Reshaping a nanobody against a DUF1492 protein

The target was a DUF1492 domain-containing protein from Lentilactobacillus hilgardii, and the sequence used may be just one domain of it. The site was a helical surface mixing charged, aromatic and aliphatic side chains.

Target sequence: MMKKISAKQQRAIDALKHDSDNQLLIQKLQWESTNTDHGDQIENNPQLRDLIYTHEVIKHCLANTSAPTRAIITDMYLHQSDLNTEGIAQKLHMTRRTLYNRRKKFLDELIRLLG

The binder was a 126-residue nanobody, which began as: QVQLQESGGGLVQAGGSLTLSCAVSGLTPSIKQLGWFRQAPGKEREFVAAIILRGDLLYYTDSVKGRFTISRDNAKNTVFLQMNSLKPEDTAVYYCAAAGTYLNEYFKRPENIDYWGQGTQVTVSS

Co-folded model of the target and the binder:
Amino acid sequence: MMKKISAKQQRAIDALKHDSDNQLLIQKLQWESTNTDHGDQIENNPQLRDLIYTHEVIKHCLANTSAPTRAIITDMYLHQSDLNTEGIAQKLHMTRRTLYNRRKKFLDELIRLLG
Amino acid sequence: QVQLQESGGGLVQAGGSLTLSCAVSGLTPSIKQLGWFRQAPGKEREFVAAIILRGDLLYYTDSVKGRFTISRDNAKNTVFLQMNSLKPEDTAVYYCAAAGTYLNEYFKRPENIDYWGQGTQVTVSS
Repeated sequence: MMKKISAKQQRAIDALKHDSDNQLLIQKLQWESTNTDHGDQIENNPQLRDLIYTHEVIKHCLANTSAPTRAIITDMYLHQSDLNTEGIAQKLHMTRRTLYNRRKKFLDELIRLLG
Repeated sequence: QVQLQESGGGLVQAGGSLTLSCAVSGLTPSIKQLGWFRQAPGKEREFVAAIILRGDLLYYTDSVKGRFTISRDNAKNTVFLQMNSLKPEDTAVYYCAAAGTYLNEYFKRPENIDYWGQGTQVTVSS
């Protein structure tokens, strides 16, 4: 049976899955802020500021974790593999238990920083 | 009005350590990052380190990673730069900086900084 994912874990997973789309949106709005007369609103929009902070937290967590953990998070959420979890674990030369433990540690820190 | 005042600069031998402080007054919720820049004679002001206040997310330029540590004391509204293993190429005026953006890539650009301190000289001798 698959383990139940907590609401906080699901929020963190969703943030990871949407980060590339959110990054593109942030880049577009920054370009508009710099290159158009409509550009003064990016830091004054609370929802956009939360998206920006979420992206910075994800970037920070990825930069401060190990290469095996980055590979797990990349294959599961950022650039999603066609493989199931067992296939990802085999590709990365680790057990499913090791994969889940590394993922949990990463998600716990991400949850803590996202508040 | 946000005001930044650096202290702790001085002359130090190569391999030595120095701690810079930046006292921040008038800090508002609109300020999202605090950090340090430096400017050597004849060179452009360059990014050294930053902290995003919401989660205390830390950033460093590559040449100082492992040697410098940025931190802050929330109770005193003070930002610190601990500089260890100092090299002559670290010689510069160090500036405290504040900006209203969470984006560190924007913070690294001096033109995006909203408030500057007066600067404190750090001189590292051979």

Numbering runs sequentially along each chain, with no antibody scheme applied. The site took in the target's Arg49, Asp50, Ile52, Tyr53, Glu56, Val57, Lys59, His60 and Leu113, approached by the nanobody's three binding loops, CDR1 to CDR3. Each mutant was built from the best design so far, the incumbent, and compared with it. All structures and binding changes here are computational predictions, not observations.

The first mutant combined Ile52Gly in CDR2 with Tyr106Thr in CDR3. The binder's Ile52 had rested against target Tyr53 and Glu56, and its Tyr106 against target Gln30. With these changes, the predicted hold on the target loosened. No reliable pose emerged. Both replacements shed nonpolar surface, which may have cost packing, but their effects could not be separated.

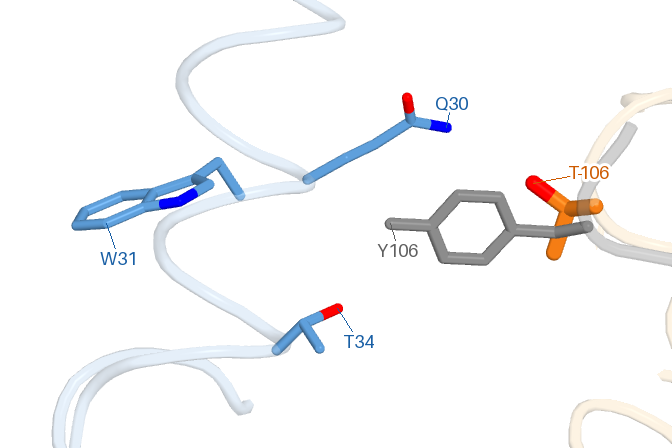
Tyr106Thr laid onto the earlier pose near target Gln30, Trp31 and Thr34, with the old side chain gray, the new one orange and target residues blue. Here and below, any dashes link polar atoms that lie close in one sampled model; only those that persist from model to model count as bonds in the text.

Next came Asn104Phe in CDR3, where the asparagine had made a backbone hydrogen bond with target Glu56. This mutant seemed, in the model, to bind about as strongly as the incumbent, which stayed. Phenylalanine kept the bond, as might be expected of an interaction that needs no particular side chain.

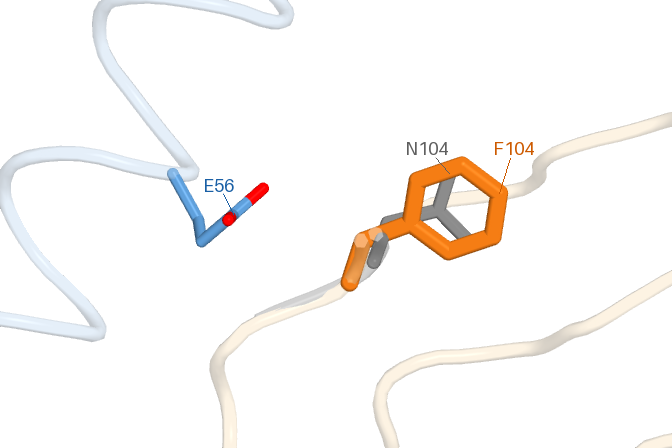
Asn104Phe beside target Glu56.

Lys32Asp reversed a charge in CDR1, where the lysine had sat close to the target's positive Arg49. Predicted binding was enhanced, and this mutant became the incumbent. Asp32 formed no lasting contact, so the likely benefit was relief from repulsion. Packing also shifted: binder Leu57 gained target Tyr53, binder Tyr102 traded target Tyr53 for Ile42, and binder Leu103 traded target Ile26 for Glu56.

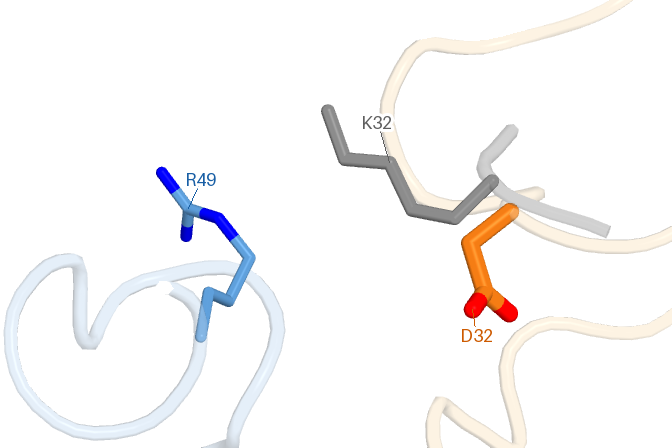
Lys32Asp with target Arg49.

Asn104Phe was then tried on the new incumbent, whose asparagine still had its backbone bond to target Glu56. The computed comparison was a tie, and the change was not kept. This time phenylalanine only grazed Glu56, and binder Leu57 lost its packing on target Tyr53. The ring apparently added little on its own.

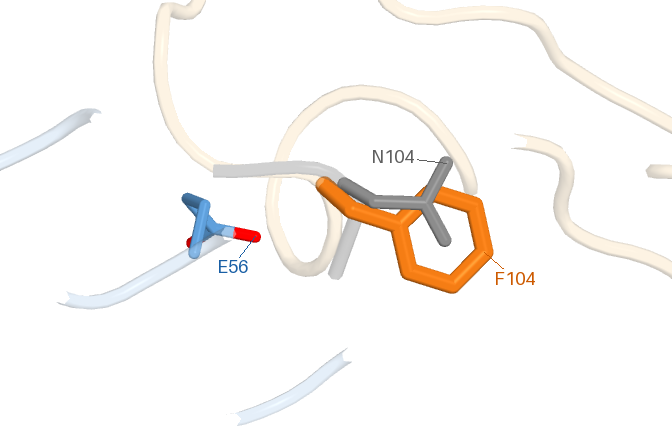
Asn104Phe and target Glu56.

Tyr59Asn in CDR2 was paired with Asn104Asp. Both old residues had hydrogen-bonded to target Glu56, the tyrosine reaching its backbone as well. With this pair, the modelled grip weakened sharply, and no dependable pose was found. Asparagine may have been too short to replace tyrosine, and aspartate may have been repelled by Glu56, but neither was tested alone.

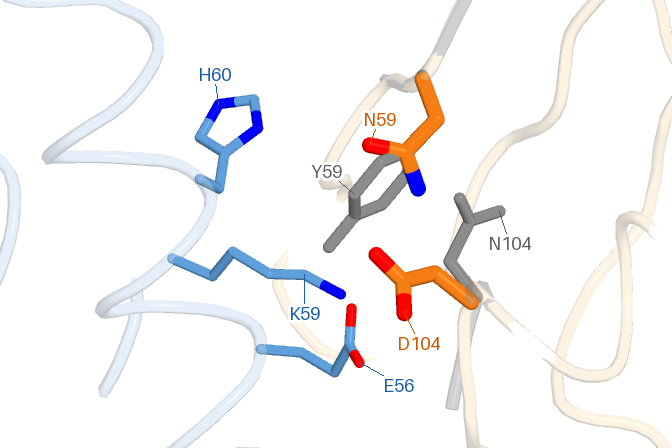
Asn104Asp and Tyr59Asn laid onto the earlier pose, with target Glu56, Lys59 and His60.

Glu105Leu replaced a CDR3 residue that had only brushed target Lys59. The mutant was predicted to bind far less strongly than the incumbent. It could not be placed with confidence. So faint a contact hardly explains the drop, though the glutamate may have offered longer-range attraction or supported the loop's shape.

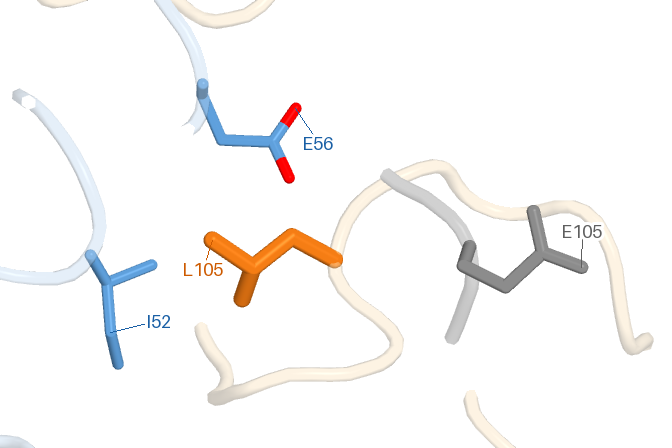
Glu105Leu laid onto the earlier pose, with target Ile52 and Glu56.

Arg54Tyr in CDR2 came with Tyr106Gln. The arginine had formed a salt bridge with target Asp50 and lain against target Tyr53, while binder Tyr106 just reached target Gln30. Computed binding was greatly diminished, leaving no trustworthy pose. Tyrosine cannot make a salt bridge, so position 54 was the likelier cause, though the pairing left that open.

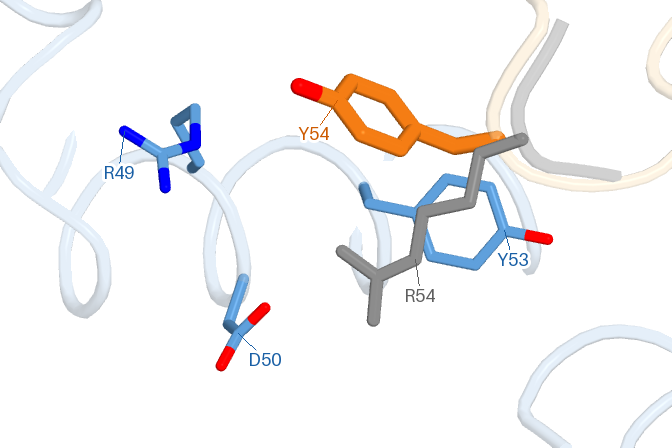
Arg54Tyr laid onto the earlier pose, with target Arg49, Asp50 and Tyr53.

Tyr106Asp changed that lightly engaged tyrosine alone, at its spot beside target Gln30. In predicted binding, mutant and incumbent came out about level, so the incumbent remained. Asp106 had no stable partner. Binder Asp32 gained a salt bridge to target Arg49, and binder Tyr102 moved from target Ile42 back to Tyr53, while the backbone bonds linking binder Tyr59 and Asn104 to target Glu56 disappeared. These shifts may have cancelled out, and the ring at 106 looked dispensable.

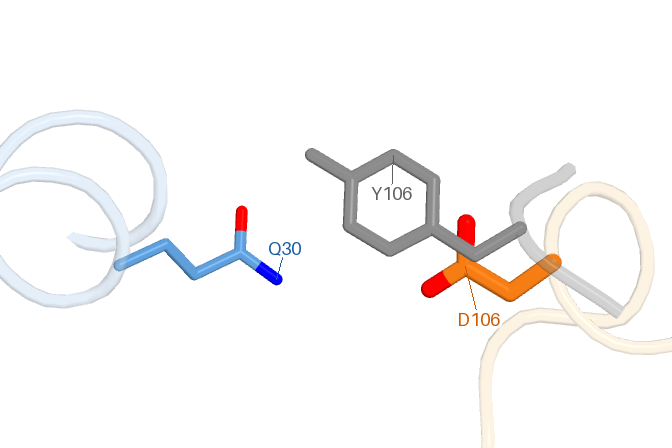
Tyr106Asp near target Gln30.

Thr101Gly and Asn104Phe were then combined in CDR3. The threonine had skimmed target Gln30, and the asparagine had its backbone bond to target Glu56. With both changes, the predicted hold tightened, and this mutant took over as incumbent. Gly101 made no steady contact, and Phe104 kept the bond. Target Arg49 gained a salt bridge from binder Asp32 and a hydrogen bond from binder Tyr102, which left target Ile42. Binder Tyr59 settled against target His60, while its bond to the backbone of target Glu56 and binder Leu103's packing on that residue were lost. Since Asn104Phe alone had been neutral, the glycine or the combination probably mattered, perhaps by letting the loop resettle.

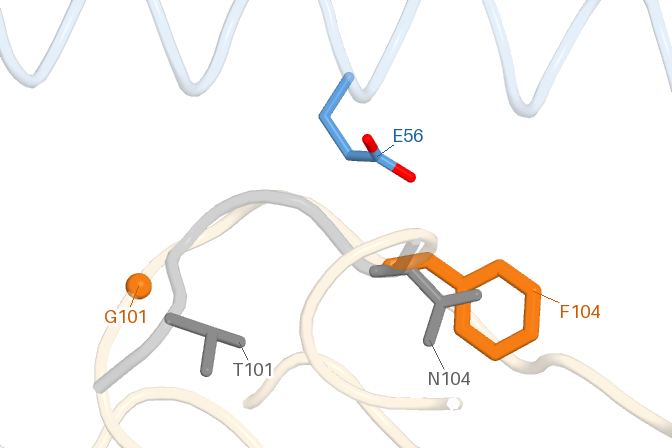
Asn104Phe and Thr101Gly with target Glu56.

Arg54Lys kept the positive charge of the residue that bridged to target Asp50 and leaned on target Tyr53. The model had this mutant binding much more weakly than the incumbent. No credible pose resulted. Charge alone was evidently not enough: arginine's flat guanidinium group can pair with a carboxylate and lie against a ring in ways that lysine's shorter, amine-tipped chain matches poorly.

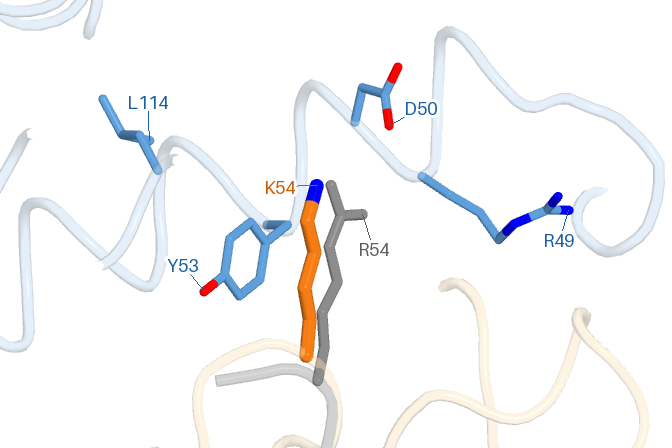
Arg54Lys with target Arg49, Asp50, Tyr53 and Leu114.

Leu58Arg and Tyr59His altered neighbors in CDR2. The leucine had a backbone hydrogen bond with target His60, and the tyrosine packed on His60 while bonding to target Glu56. Predicted binding was reduced. Arg58 merely grazed His60, and His59 held no steady contact. Binder Ile52 picked up target Tyr53, but binder Arg54 came near the like-charged target Arg11. Losing the hold on Glu56 and His60 was a plausible cause, with neither change isolated.

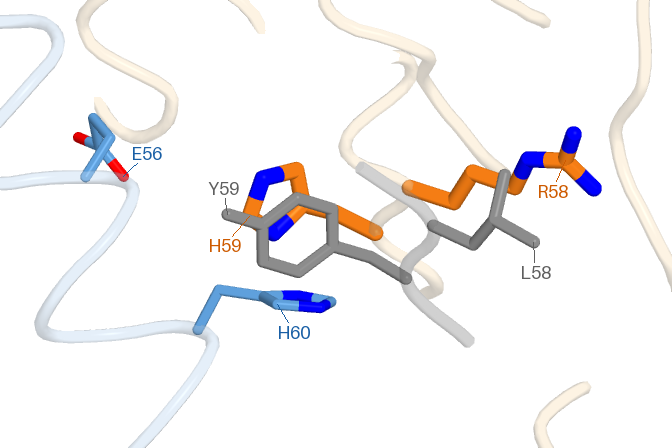
Tyr59His and Leu58Arg with target Glu56 and His60.

Tyr102Gln removed a CDR3 ring that had packed against target Arg49, Ile52 and Tyr53 and hydrogen-bonded to Arg49. The computed advantage went to the incumbent. Glutamine made only glancing contact with target Gln30 and Ile52. Binder Asp32 lost its salt bridge, and binder Tyr59 let go of target Glu56 and His60, despite new packing by binder Ser30 on target Glu43 and binder Ile52 on target Tyr53. The ring seemed to steady the wider interface.

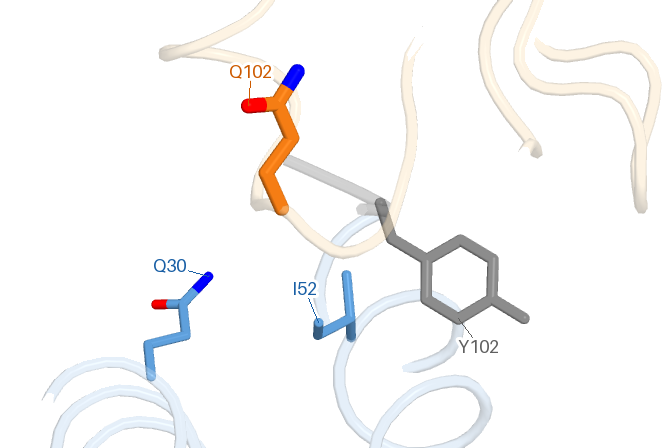
Tyr102Gln with target Gln30 and Ile52, the old binder laid onto the new pose.

Asp32Lys was joined by Phe104Ile. The aspartate had bridged to target Arg49, and the phenylalanine had the backbone bond to target Glu56. With these changes, the modelled hold loosened greatly. Lys32 again faced the positive Arg49, and Ile104 packed on Glu56 without the bond. Binder Tyr102 lost its hydrogen bond and binder Tyr59 its packing on target His60, although new contacts formed with target Ser33, Thr34 and Tyr53. Renewed repulsion fitted the earlier result at position 32, but isoleucine may have contributed.

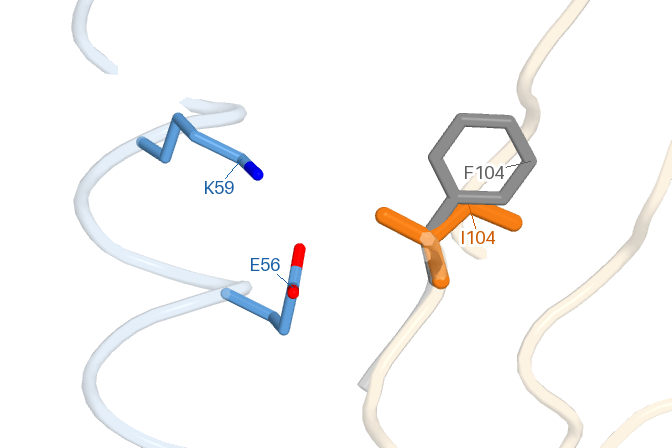
Phe104Ile with target Glu56 and Lys59, the old binder laid onto the new pose.

Tyr59Phe went in with Leu103Val. The tyrosine had bonded to target Glu56 and rested on His60, while the leucine packed against target Ile52. This mutant was expected to bind far less strongly than the incumbent. Its pose was uncertain. Phenylalanine lacks the hydroxyl that could bond to Glu56, and valine branches close to the backbone, which might have strained the loop. Either could have been responsible.

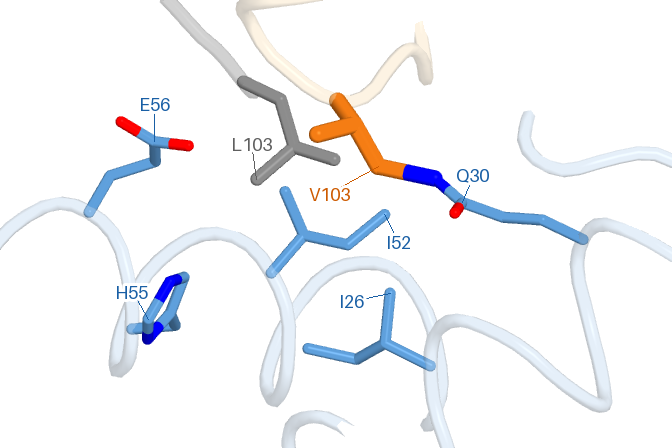
Leu103Val with target Ile26, Gln30, Ile52, His55 and Glu56.

Tyr102Arg and Leu103Ala changed adjacent CDR3 residues, the tyrosine engaged with target Arg49, Ile52 and Tyr53 and the leucine with target Ile52. Modelled binding fell steeply. Arg102 only skimmed target Gln30, Ser33, Thr34 and Ile52, and Ala103 lightly met target Gln30, Ile52 and Glu56. Binder Tyr59 left target His60, while binder Ile52 gained target Tyr53. Losing the ring probably hurt again, and a positive charge would suit Arg49 poorly, but alanine's share was unknown.

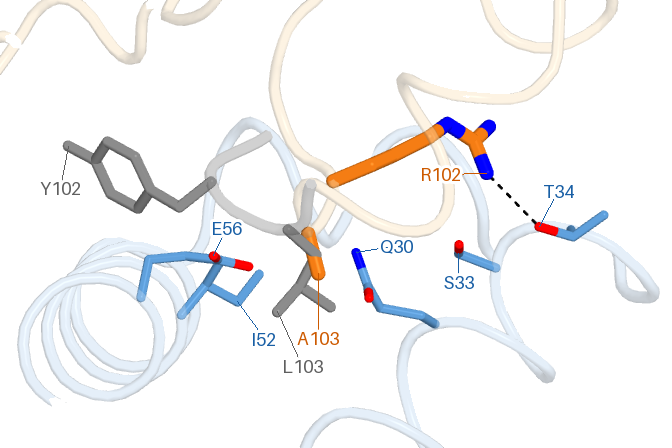
Tyr102Arg and Leu103Ala with target Gln30, Ser33, Thr34, Ile52 and Glu56, the old binder laid onto the new pose.

Gly100Ser accompanied Leu103Asp in CDR3. The glycine had no lasting contact, and the leucine lay against target Ile52. The predicted advantage went to the mutant, which became the incumbent. Ser100 also had no steady partner, and Asp103 sat near the like-charged target Glu56. These contacts do not explain the gain, and neither change can be credited alone.

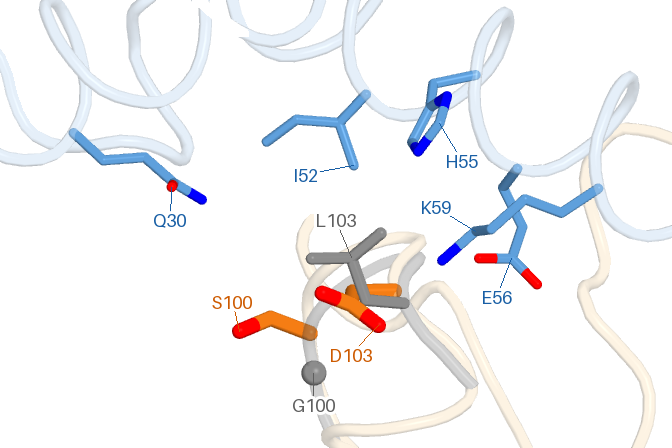
Leu103Asp and Gly100Ser with target Gln30, Ile52, His55, Glu56 and Lys59.

That mutant was the best overall, carrying Lys32Asp, Gly100Ser, Thr101Gly, Leu103Asp and Asn104Phe. It was predicted to bind far better than the starting design, with a confidently modelled interface.

Final sequence: QVQLQESGGGLVQAGGSLTLSCAVSGLTPSIDQLGWFRQAPGKEREFVAAIILRGDLLYYTDSVKGRFTISRDNAKNTVFLQMNSLKPEDTAVYYCAAASGYDFEYFKRPENIDYWGQGTQVTVSS

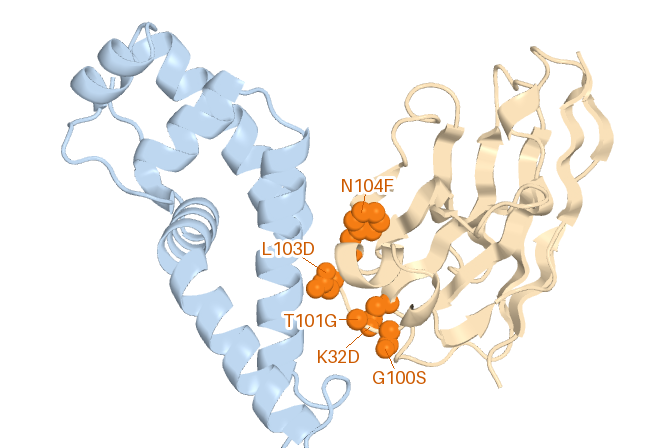
The final complex, with the target pale blue, the binder pale orange and side chains that differ from the start as orange spheres.

The predictions favored a binder that met target Arg49 with an aspartate at position 32 and a tyrosine at 102, whose ring also packed on target Tyr53. They favored arginine at 54 for target Asp50 and Tyr53, and tyrosine at 59 for target Glu56 and His60, although the latter was only ever changed in pairs. Binder Ile52 packed on target Glu56. Binder Leu57, lying across target Tyr53, Glu56, Val57, His60 and Leu113, and binder Gly55, with its backbone bond to target Tyr53, completed the interface but were never varied.

Position 104 met target Glu56 through a backbone bond and accepted asparagine or phenylalanine, while 106 tolerated aspartate. Serine at 100, glycine at 101 and aspartate at 103 were supported only in combination. The predictions argued against a positive charge facing target Arg49, lysine in place of binder Arg54, removing the ring at 102, and leucine in place of binder Glu105, however little that glutamate seemed to touch.